The target was L-dopachrome isomerase from Protostomia.

Target sequence: MPTLTINTNLPASSIPNDFLKTTANVVAASLGKPLSYVVVHISPGQLMSFGATDEPCAIANLYSIGCLSPKENKKHSAALFEHIEKVLGIKGNRMYINFIDLPATDVGYSGKTFAG

Starting nanobody, numbered sequentially along the chain: DVQLVESGGGLVQPGGSLRLSCAASGRSIDYQVTGWFRQAPGKAREFVVAIFVSITLKDAVSLEGRFTISRDNAKNTVYLQINSLRPEDTAVYYCASQRDVNVDYFSDESKYDYWGQGTLVTVSS

In silico complex, binder last:
Amino acid sequence: MPTLTINTNLPASSIPNDFLKTTANVVAASLGKPLSYVVVHISPGQLMSFGATDEPCAIANLYSIGCLSPKENKKHSAALFEHIEKVLGIKGNRMYINFIDLPATDVGYSGKTFAG
Amino acid sequence: DVQLVESGGGLVQPGGSLRLSCAASGRSIDYQVTGWFRQAPGKAREFVVAIFVSITLKDAVSLEGRFTISRDNAKNTVYLQINSLRPEDTAVYYCASQRDVNVDYFSDESKYDYWGQGTLVTVSS
Repeated sequence: MPTLTINTNLPASSIPNDFLKTTANVVAASLGKPLSYVVVHISPGQLMSFGATDEPCAIANLYSIGCLSPKENKKHSAALFEHIEKVLGIKGNRMYINFIDLPATDVGYSGKTFAG
Repeated sequence: DVQLVESGGGLVQPGGSLRLSCAASGRSIDYQVTGWFRQAPGKAREFVVAIFVSITLKDAVSLEGRFTISRDNAKNTVYLQINSLRPEDTAVYYCASQRDVNVDYFSDESKYDYWGQGTLVTVSS
């Protein structure tokens, strides 16, 4: 159930047509989880600031059931910051990524939880 | 349309090292799944390792850290470093790329559409 959400003040026109697919592959590869379970959601055009300025910035959350240990998160951070700067042009000092580890009991899917 | 050309194969002694190159043209290797496969005489072709962006894609049970993949975006080239070579590493090594990128299938040769001609590595006994 990996989910990456991104809020950014970039306009929608700045988001490449293939962003959702390429980003889902980065998430899947970094976490080692199936691509078919990955959700990517980006909200462009948001009213935001970072450091009290309105240059390009973002807030991202990466949710996962496991695969978010402190050591693993360093890897995910490196991969996601590199990807987002390359593709969206958002500098690494203008974005935060929160890593949110969820128990299987707290994630619903297909009318059940991942705990059964 | 992408063309892949492997080089760097040859005859090596056991315990030696070799670096194979896969030069790509027609598409950037960045944001591509590029894999190395090998085929020993009389055997089926088998997956070695792949790369996507800066992420190494490997099977949990394969390769005891002797095979390292890397890329150089400026040269549009993917490398396979093979260390501690053994006679059983003797094979034709192929580089391949997926037309439609899906990292779930990084070890499935049927999901790779573009293939190089192969480069022969022979490890003498």

None of these binders was made or assayed, so every structure and binding effect described here is a prediction.

The first step was F52Y in the binder's CDR2, where F52 lay against the target's helical residues N25 and V26. Swapping in tyrosine was predicted to leave the nanobody a stronger binder, and the variant became the running best. Y52 kept those contacts and added a hydrogen bond to the backbone of target T22. The hydroxyl probably helped by anchoring an already well-placed ring.

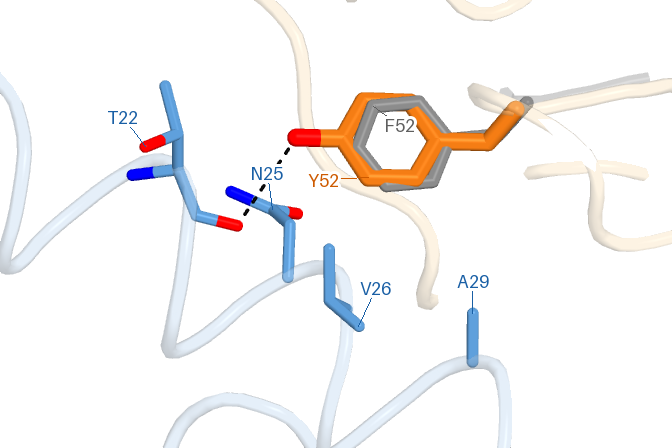
F52Y beside target T22, N25, V26 and A29, with the old side chain gray, the new one orange and target residues blue. These views use one predicted model apiece and draw its polar contacts as dashes; the text goes by what most predictions agree on, which may be fewer bonds.

Next came V101S and D104I in CDR3. V101 grazed target K21 and N25, while D104 rested on the target loop at P34 and L35 and hydrogen-bonded to the L35 backbone. The predicted effect was a large impairment. S101 gained a backbone hydrogen bond to N25, but I104 kept only the packing, and binder Y52 lost its bond to T22. Isoleucine has no polar side-chain group to offer the loop, which may have contributed.

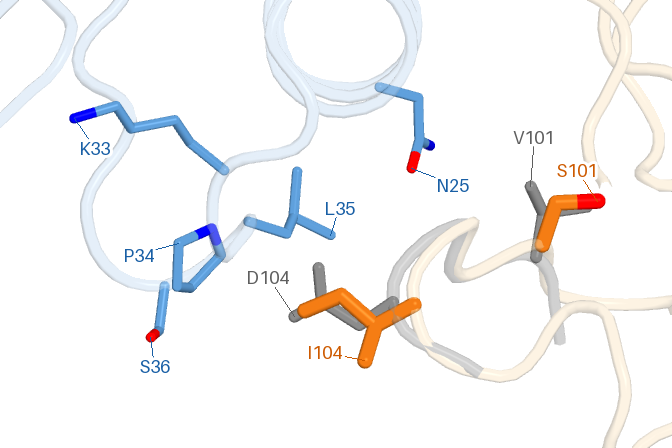
D104I and V101S with target N25 and K33 to S36.

Y52L replaced the binder tyrosine that touched target T22, N25 and V26. Versus the running best, this variant was predicted to be a much weaker binder. Leucine still met N25 and V26 but could not bond to T22. Nearby, binder Y31 traded target H83 for the K86 backbone, and binder N73 replaced S54 in bonding to target E82. The ring and hydroxyl apparently helped seat the neighbouring loops too.

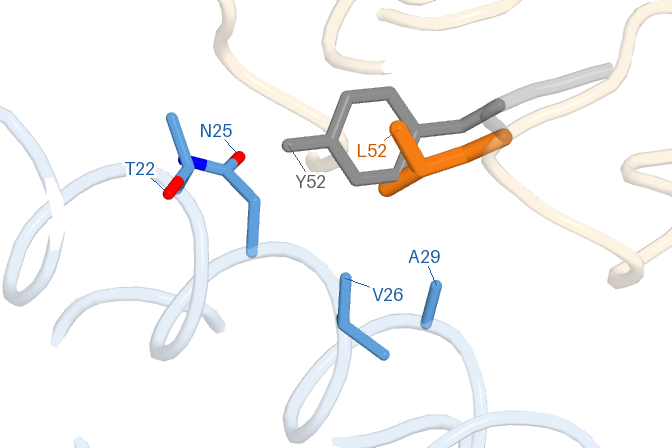
Y52L with target T22, N25, V26 and A29.

V53T in CDR2 was paired with D104S. V53 only brushed target V26 and K86, and D104 held the P34–L35 loop. Together the edits severely compromised predicted affinity. T53 made no lasting contact, and S104 kept P34 and the backbone hydrogen bond but stopped packing against L35. These modest changes did not explain so large a drop.

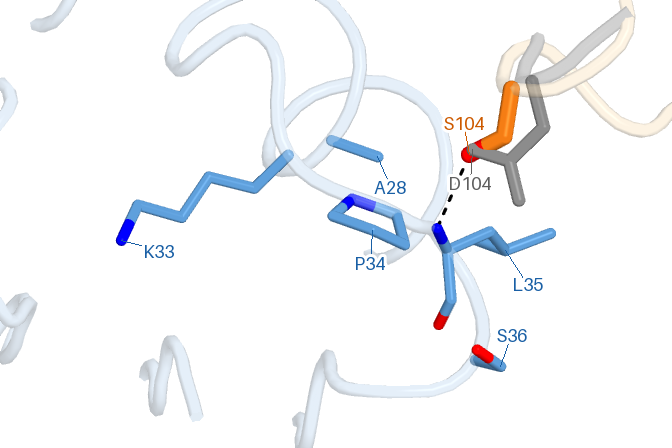
D104S with target A28 and K33 to S36.

Y31R and Y52Q changed both interface tyrosines. Y31, in CDR1, nestled among target T22, H83, K86 and V87 and hydrogen-bonded to H83, while Y52 covered T22, N25 and V26. In this variant, modelled binding was far weaker than in the running best. The binder could not be placed reliably, perhaps because flexible polar chains were poor substitutes for broad rings.

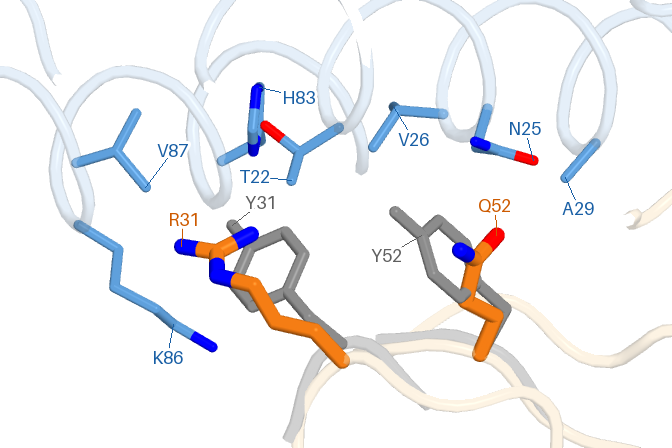
Y31R and Y52Q laid onto the earlier pose, with target T22, N25, V26, A29, H83, K86 and V87.

Y31W altered only the tyrosine lying among target T22, H83, K86 and V87. It was predicted to impair binding greatly. W31 found no stable contact, although binder D30 now leaned on K86. Being aromatic was apparently not enough: the larger indole may not have fitted, and it lacked tyrosine's hydroxyl.

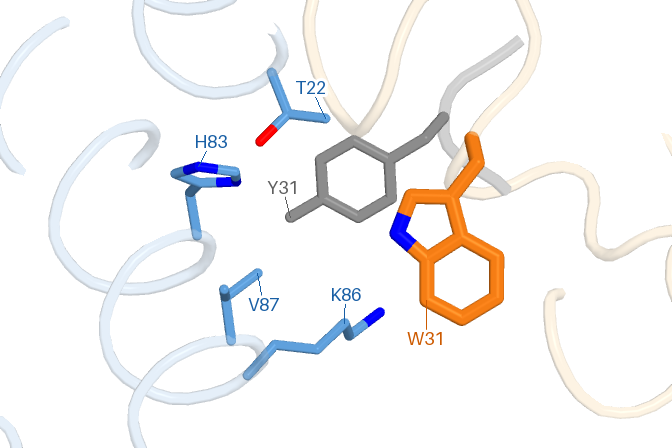
Y31W with target T22, H83, K86 and V87.

The following step combined N102F and V103F in CDR3. N102 touched target L35, and V103 sat against target N25, A28 and A29, with a backbone hydrogen bond to N25. Swapping in the phenylalanines was expected to leave a far weaker binder. No trustworthy pose emerged. Valine had lain close to the helix, so there may have been too little room for rings.

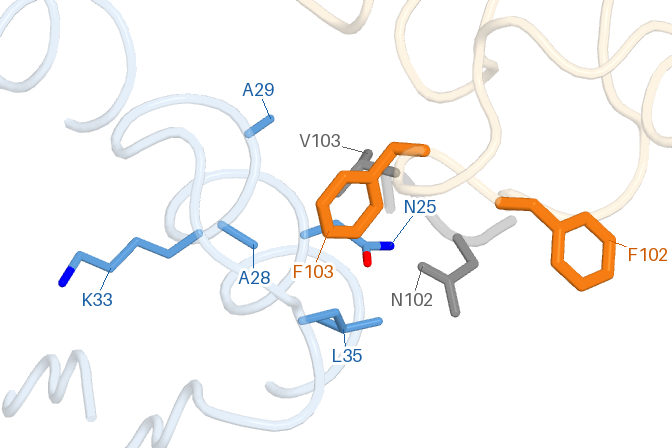
V103F and N102F with target N25, A28, A29, K33 and L35.

D30W, Y31H and S54K came together. Binder D30 formed a salt bridge with target K86, Y31 filled its site by H83, and S54 hydrogen-bonded to target E82. The computed result was a major impairment. W30 spread over E82, H83, K86 and V87, H31 touched only T22 and H83, and K54 lay along target A78, A79 and E82. The new packing apparently did not repay the lost salt bridge and hydrogen bonds, though no edit could be singled out.

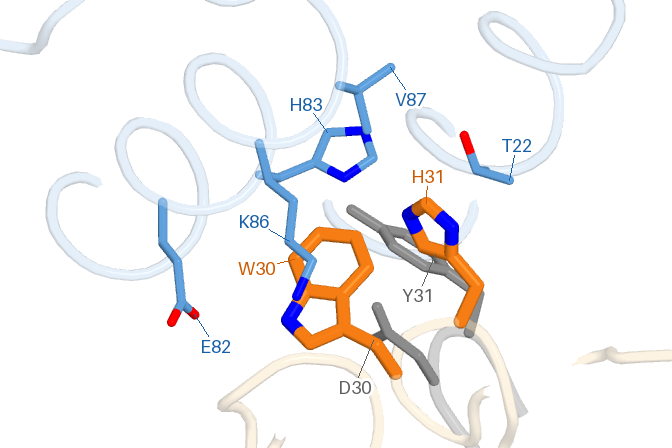
Y31H and D30W with target T22, E82, H83, K86 and V87.

V103S changed just the binder valine resting on target N25, A28 and A29. Against the running best, the variant was modelled as much the weaker binder. Serine kept the backbone bond and added a hydrogen bond to N25, but the packing vanished. This alanine-rich patch seemed to need nonpolar cover more than a polar partner.

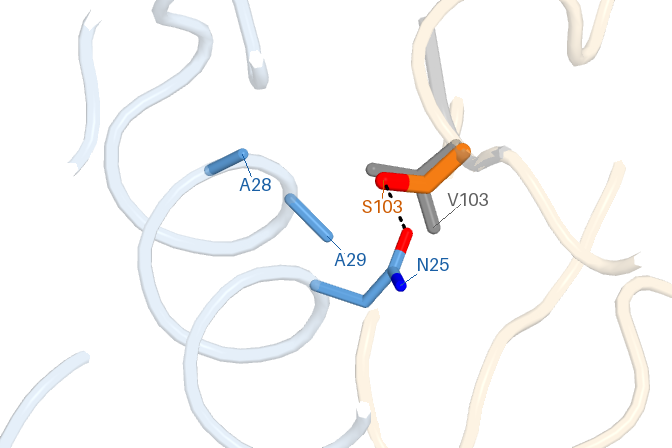
V103S with target N25, A28 and A29.

T56A in CDR2 was tried with D104T. T56 had no regular target contact, and D104 gripped target P34 and L35. The pair boosted predicted affinity and was carried into the running best. A56 stayed clear of the target, while T104 kept P34 and the hydrogen bond to the L35 backbone. Threonine may have suited the loop by being polar but uncharged. However, serine had made the same contacts in a much poorer variant, and T56A could have contributed.

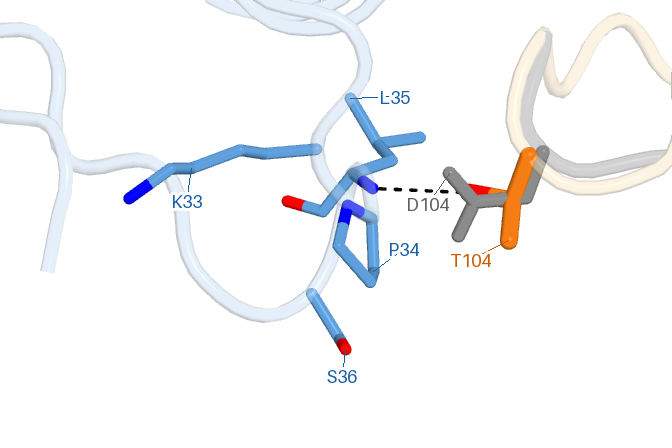
D104T with target K33, P34, L35 and S36.

L57F enlarged a CDR2 leucine that touched target A29. In this variant, the modelled association was much weaker than in the running best. F57 still reached A29, but binder I55 lost a contact it had been making with target V26. The ring may have pushed the loop out of position.

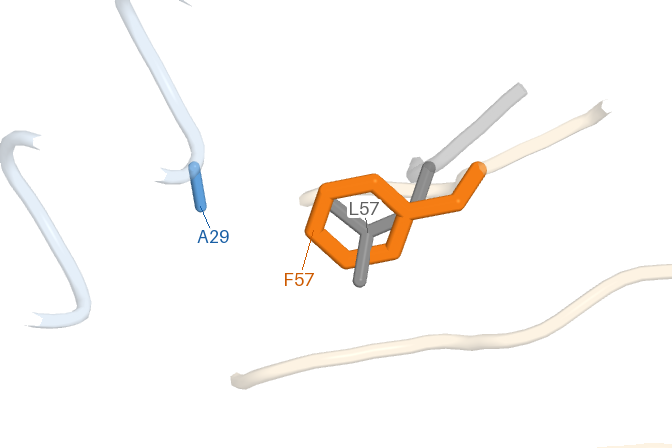
L57F with target A29.

Y52K and T104E put charges at the binder positions facing target T22, N25 and V26 and the P34–L35 loop, respectively. They were expected to impair binding severely. The binder took a different pose, with K52 disengaged and E104 forming a salt bridge to target K33, bonding to the M1 backbone and touching Y37 and F114. These contacts seemingly could not replace the original ones.

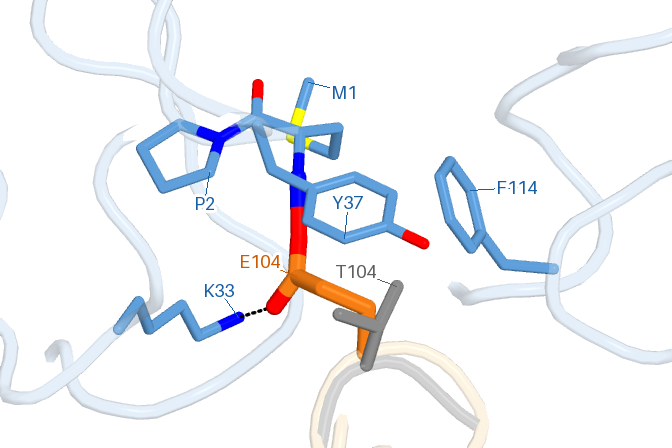
T104E with target M1, P2, K33, Y37 and F114, the old binder laid onto the new pose.

D30Y replaced the CDR1 aspartate that was salt-bridged to target K86. Swapping in tyrosine was predicted to leave about as good a binder, and the running best stayed unchanged. Y30 lay against K86 and hydrogen-bonded to target E82, and binder framework residue R71 was no longer near the like-charged K86. These changes plausibly offset the lost salt bridge.

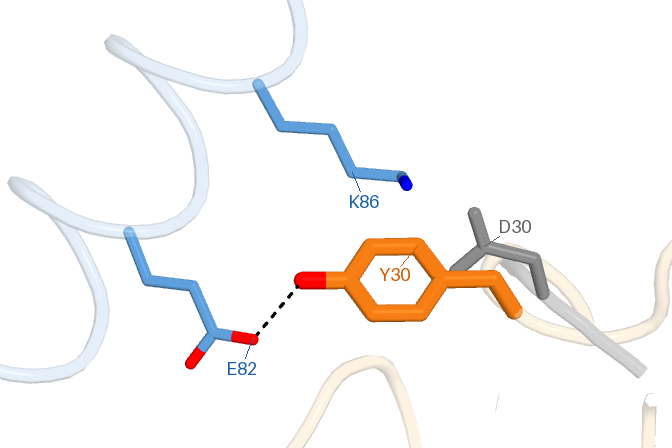
D30Y with target E82 and K86.

D100E lengthened a CDR3 residue that had no persistent target contact. It was a predicted wash and was not kept. E100 also stayed out of reach, presumably leaving the interface undisturbed.

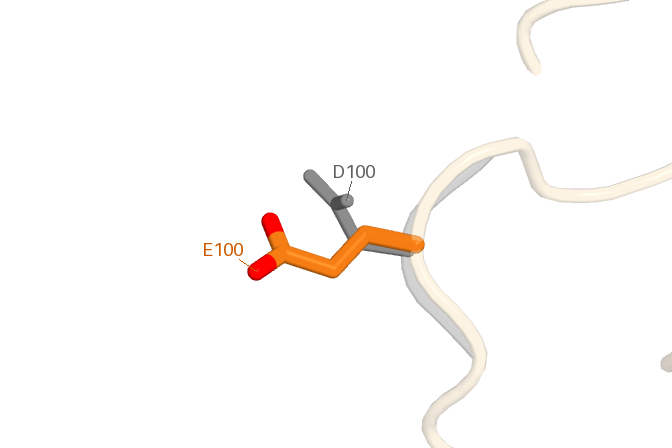
D100E, with no target residue close enough to draw.

F106Y added a hydroxyl to another CDR3 residue lying off the interface. Versus the running best, the variant was expected to be about as good a binder, and it was set aside. Y106 likewise made no regular contact, so the hydroxyl apparently had no target partner.

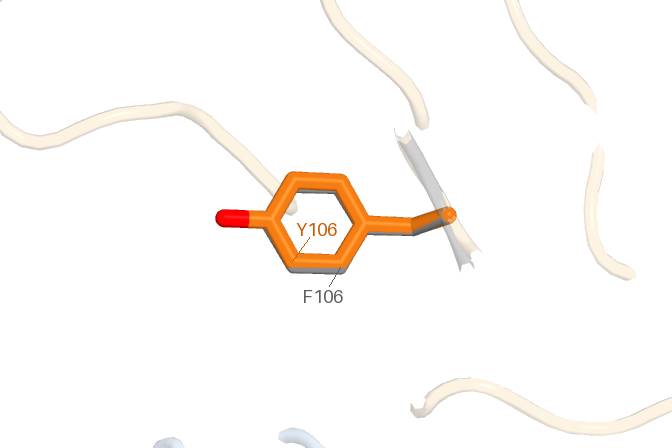
F106Y, with no target residue close enough to draw.

S54Y replaced the CDR2 serine that hydrogen-bonded to target E82. The edit compromised predicted affinity. Y54 still bonded to E82 and also pressed against it, so the contacts did not account for the decline, although the extra bulk may have been awkward.

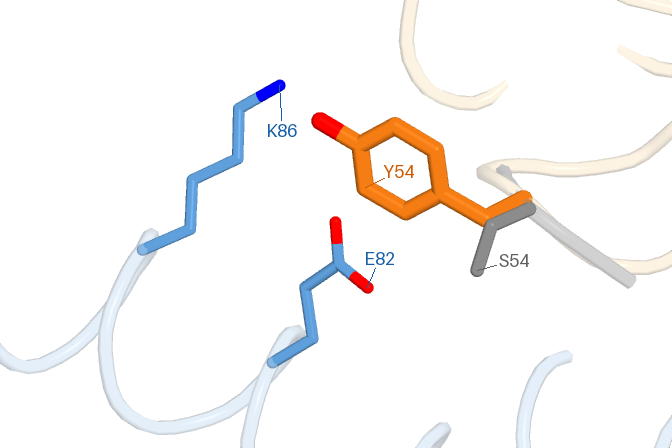
S54Y with target E82 and K86.

D30E, S54G and T104R changed the binder's partners for target K86, E82 and the P34–L35 loop, respectively. In this variant, computed binding was far weaker than in the running best. E30 kept the salt bridge but approached the like-charged E82, G54 lost contact, and R104 merely skimmed P34, L35 and S36. Binder Y31 also came off K86, and I55 off V26. Several losses probably added up.

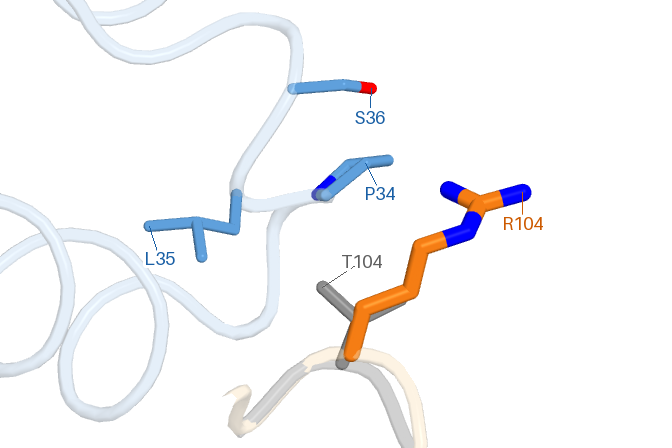
T104R with target P34, L35 and S36.

D30Y was then combined with V53A and K58Y in CDR2. D30 paired with target K86, V53 brushed target V26 and E82, and K58 had no lasting contact. The combination was predicted to improve binding and became the running best. Y30 again met E82 and K86, A53 grazed V26, and Y58 stayed off the target. Binder S54 lost its bond to E82, and R71 was no longer close to K86. Since D30Y alone had been neutral, the gain likely needed at least one of the CDR2 edits, but the contacts did not show how.

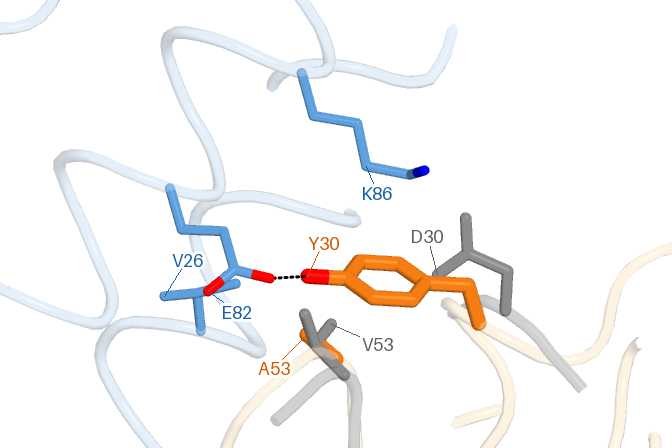
D30Y and V53A with target V26, E82 and K86.

That design was the best overall, carrying D30Y, F52Y, V53A, T56A, K58Y and D104T. It had a confidently modelled interface and was predicted to bind far better than the starting nanobody.

Final sequence: DVQLVESGGGLVQPGGSLRLSCAASGRSIYYQVTGWFRQAPGKAREFVVAIYASIALYDAVSLEGRFTISRDNAKNTVYLQINSLRPEDTAVYYCASQRDVNVTYFSDESKYDYWGQGTLVTVSS

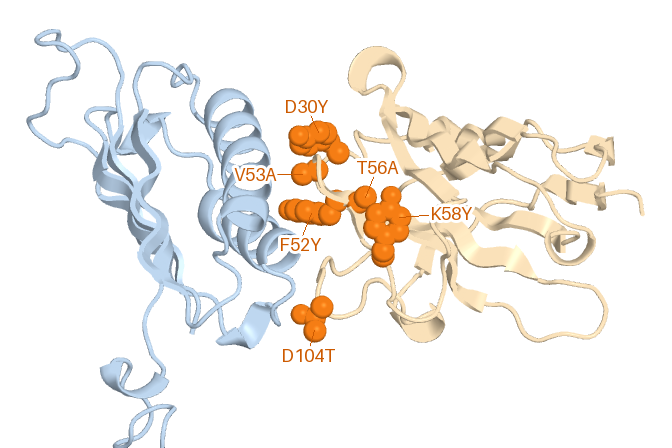
The final complex, with the target pale blue, the binder pale orange and side chains that differ from the start as orange spheres.

The predictions favored a binder that covered two target helices and the P34–L35 loop with closely fitting side chains. Tyrosine was preferred at binder position 31, against target T22, H83, K86 and V87, and at 52, where it lay on N25 and V26 and bonded to the T22 backbone. The target patch around A29 suited aliphatic residues, with V103 and L57 preferred over the alternatives tried and the unedited I55 alongside them. At the loop, N102 touched L35, and the better designs had a short polar residue at 104 bonded to the L35 backbone, threonine in the best of them. Position 30 accepted either aspartate paired with K86 or tyrosine spanning E82 and K86.

The predictions argued against tryptophan at 31, leucine at 52, tyrosine at 54, phenylalanine at 57 and serine at 103. Phenylalanines at 102 and 103, and long charged residues at 31, 52, 54 or 104, also fared badly, though they were tried only in combinations. Conservative edits at 100 and 106, away from the target, made no predicted difference.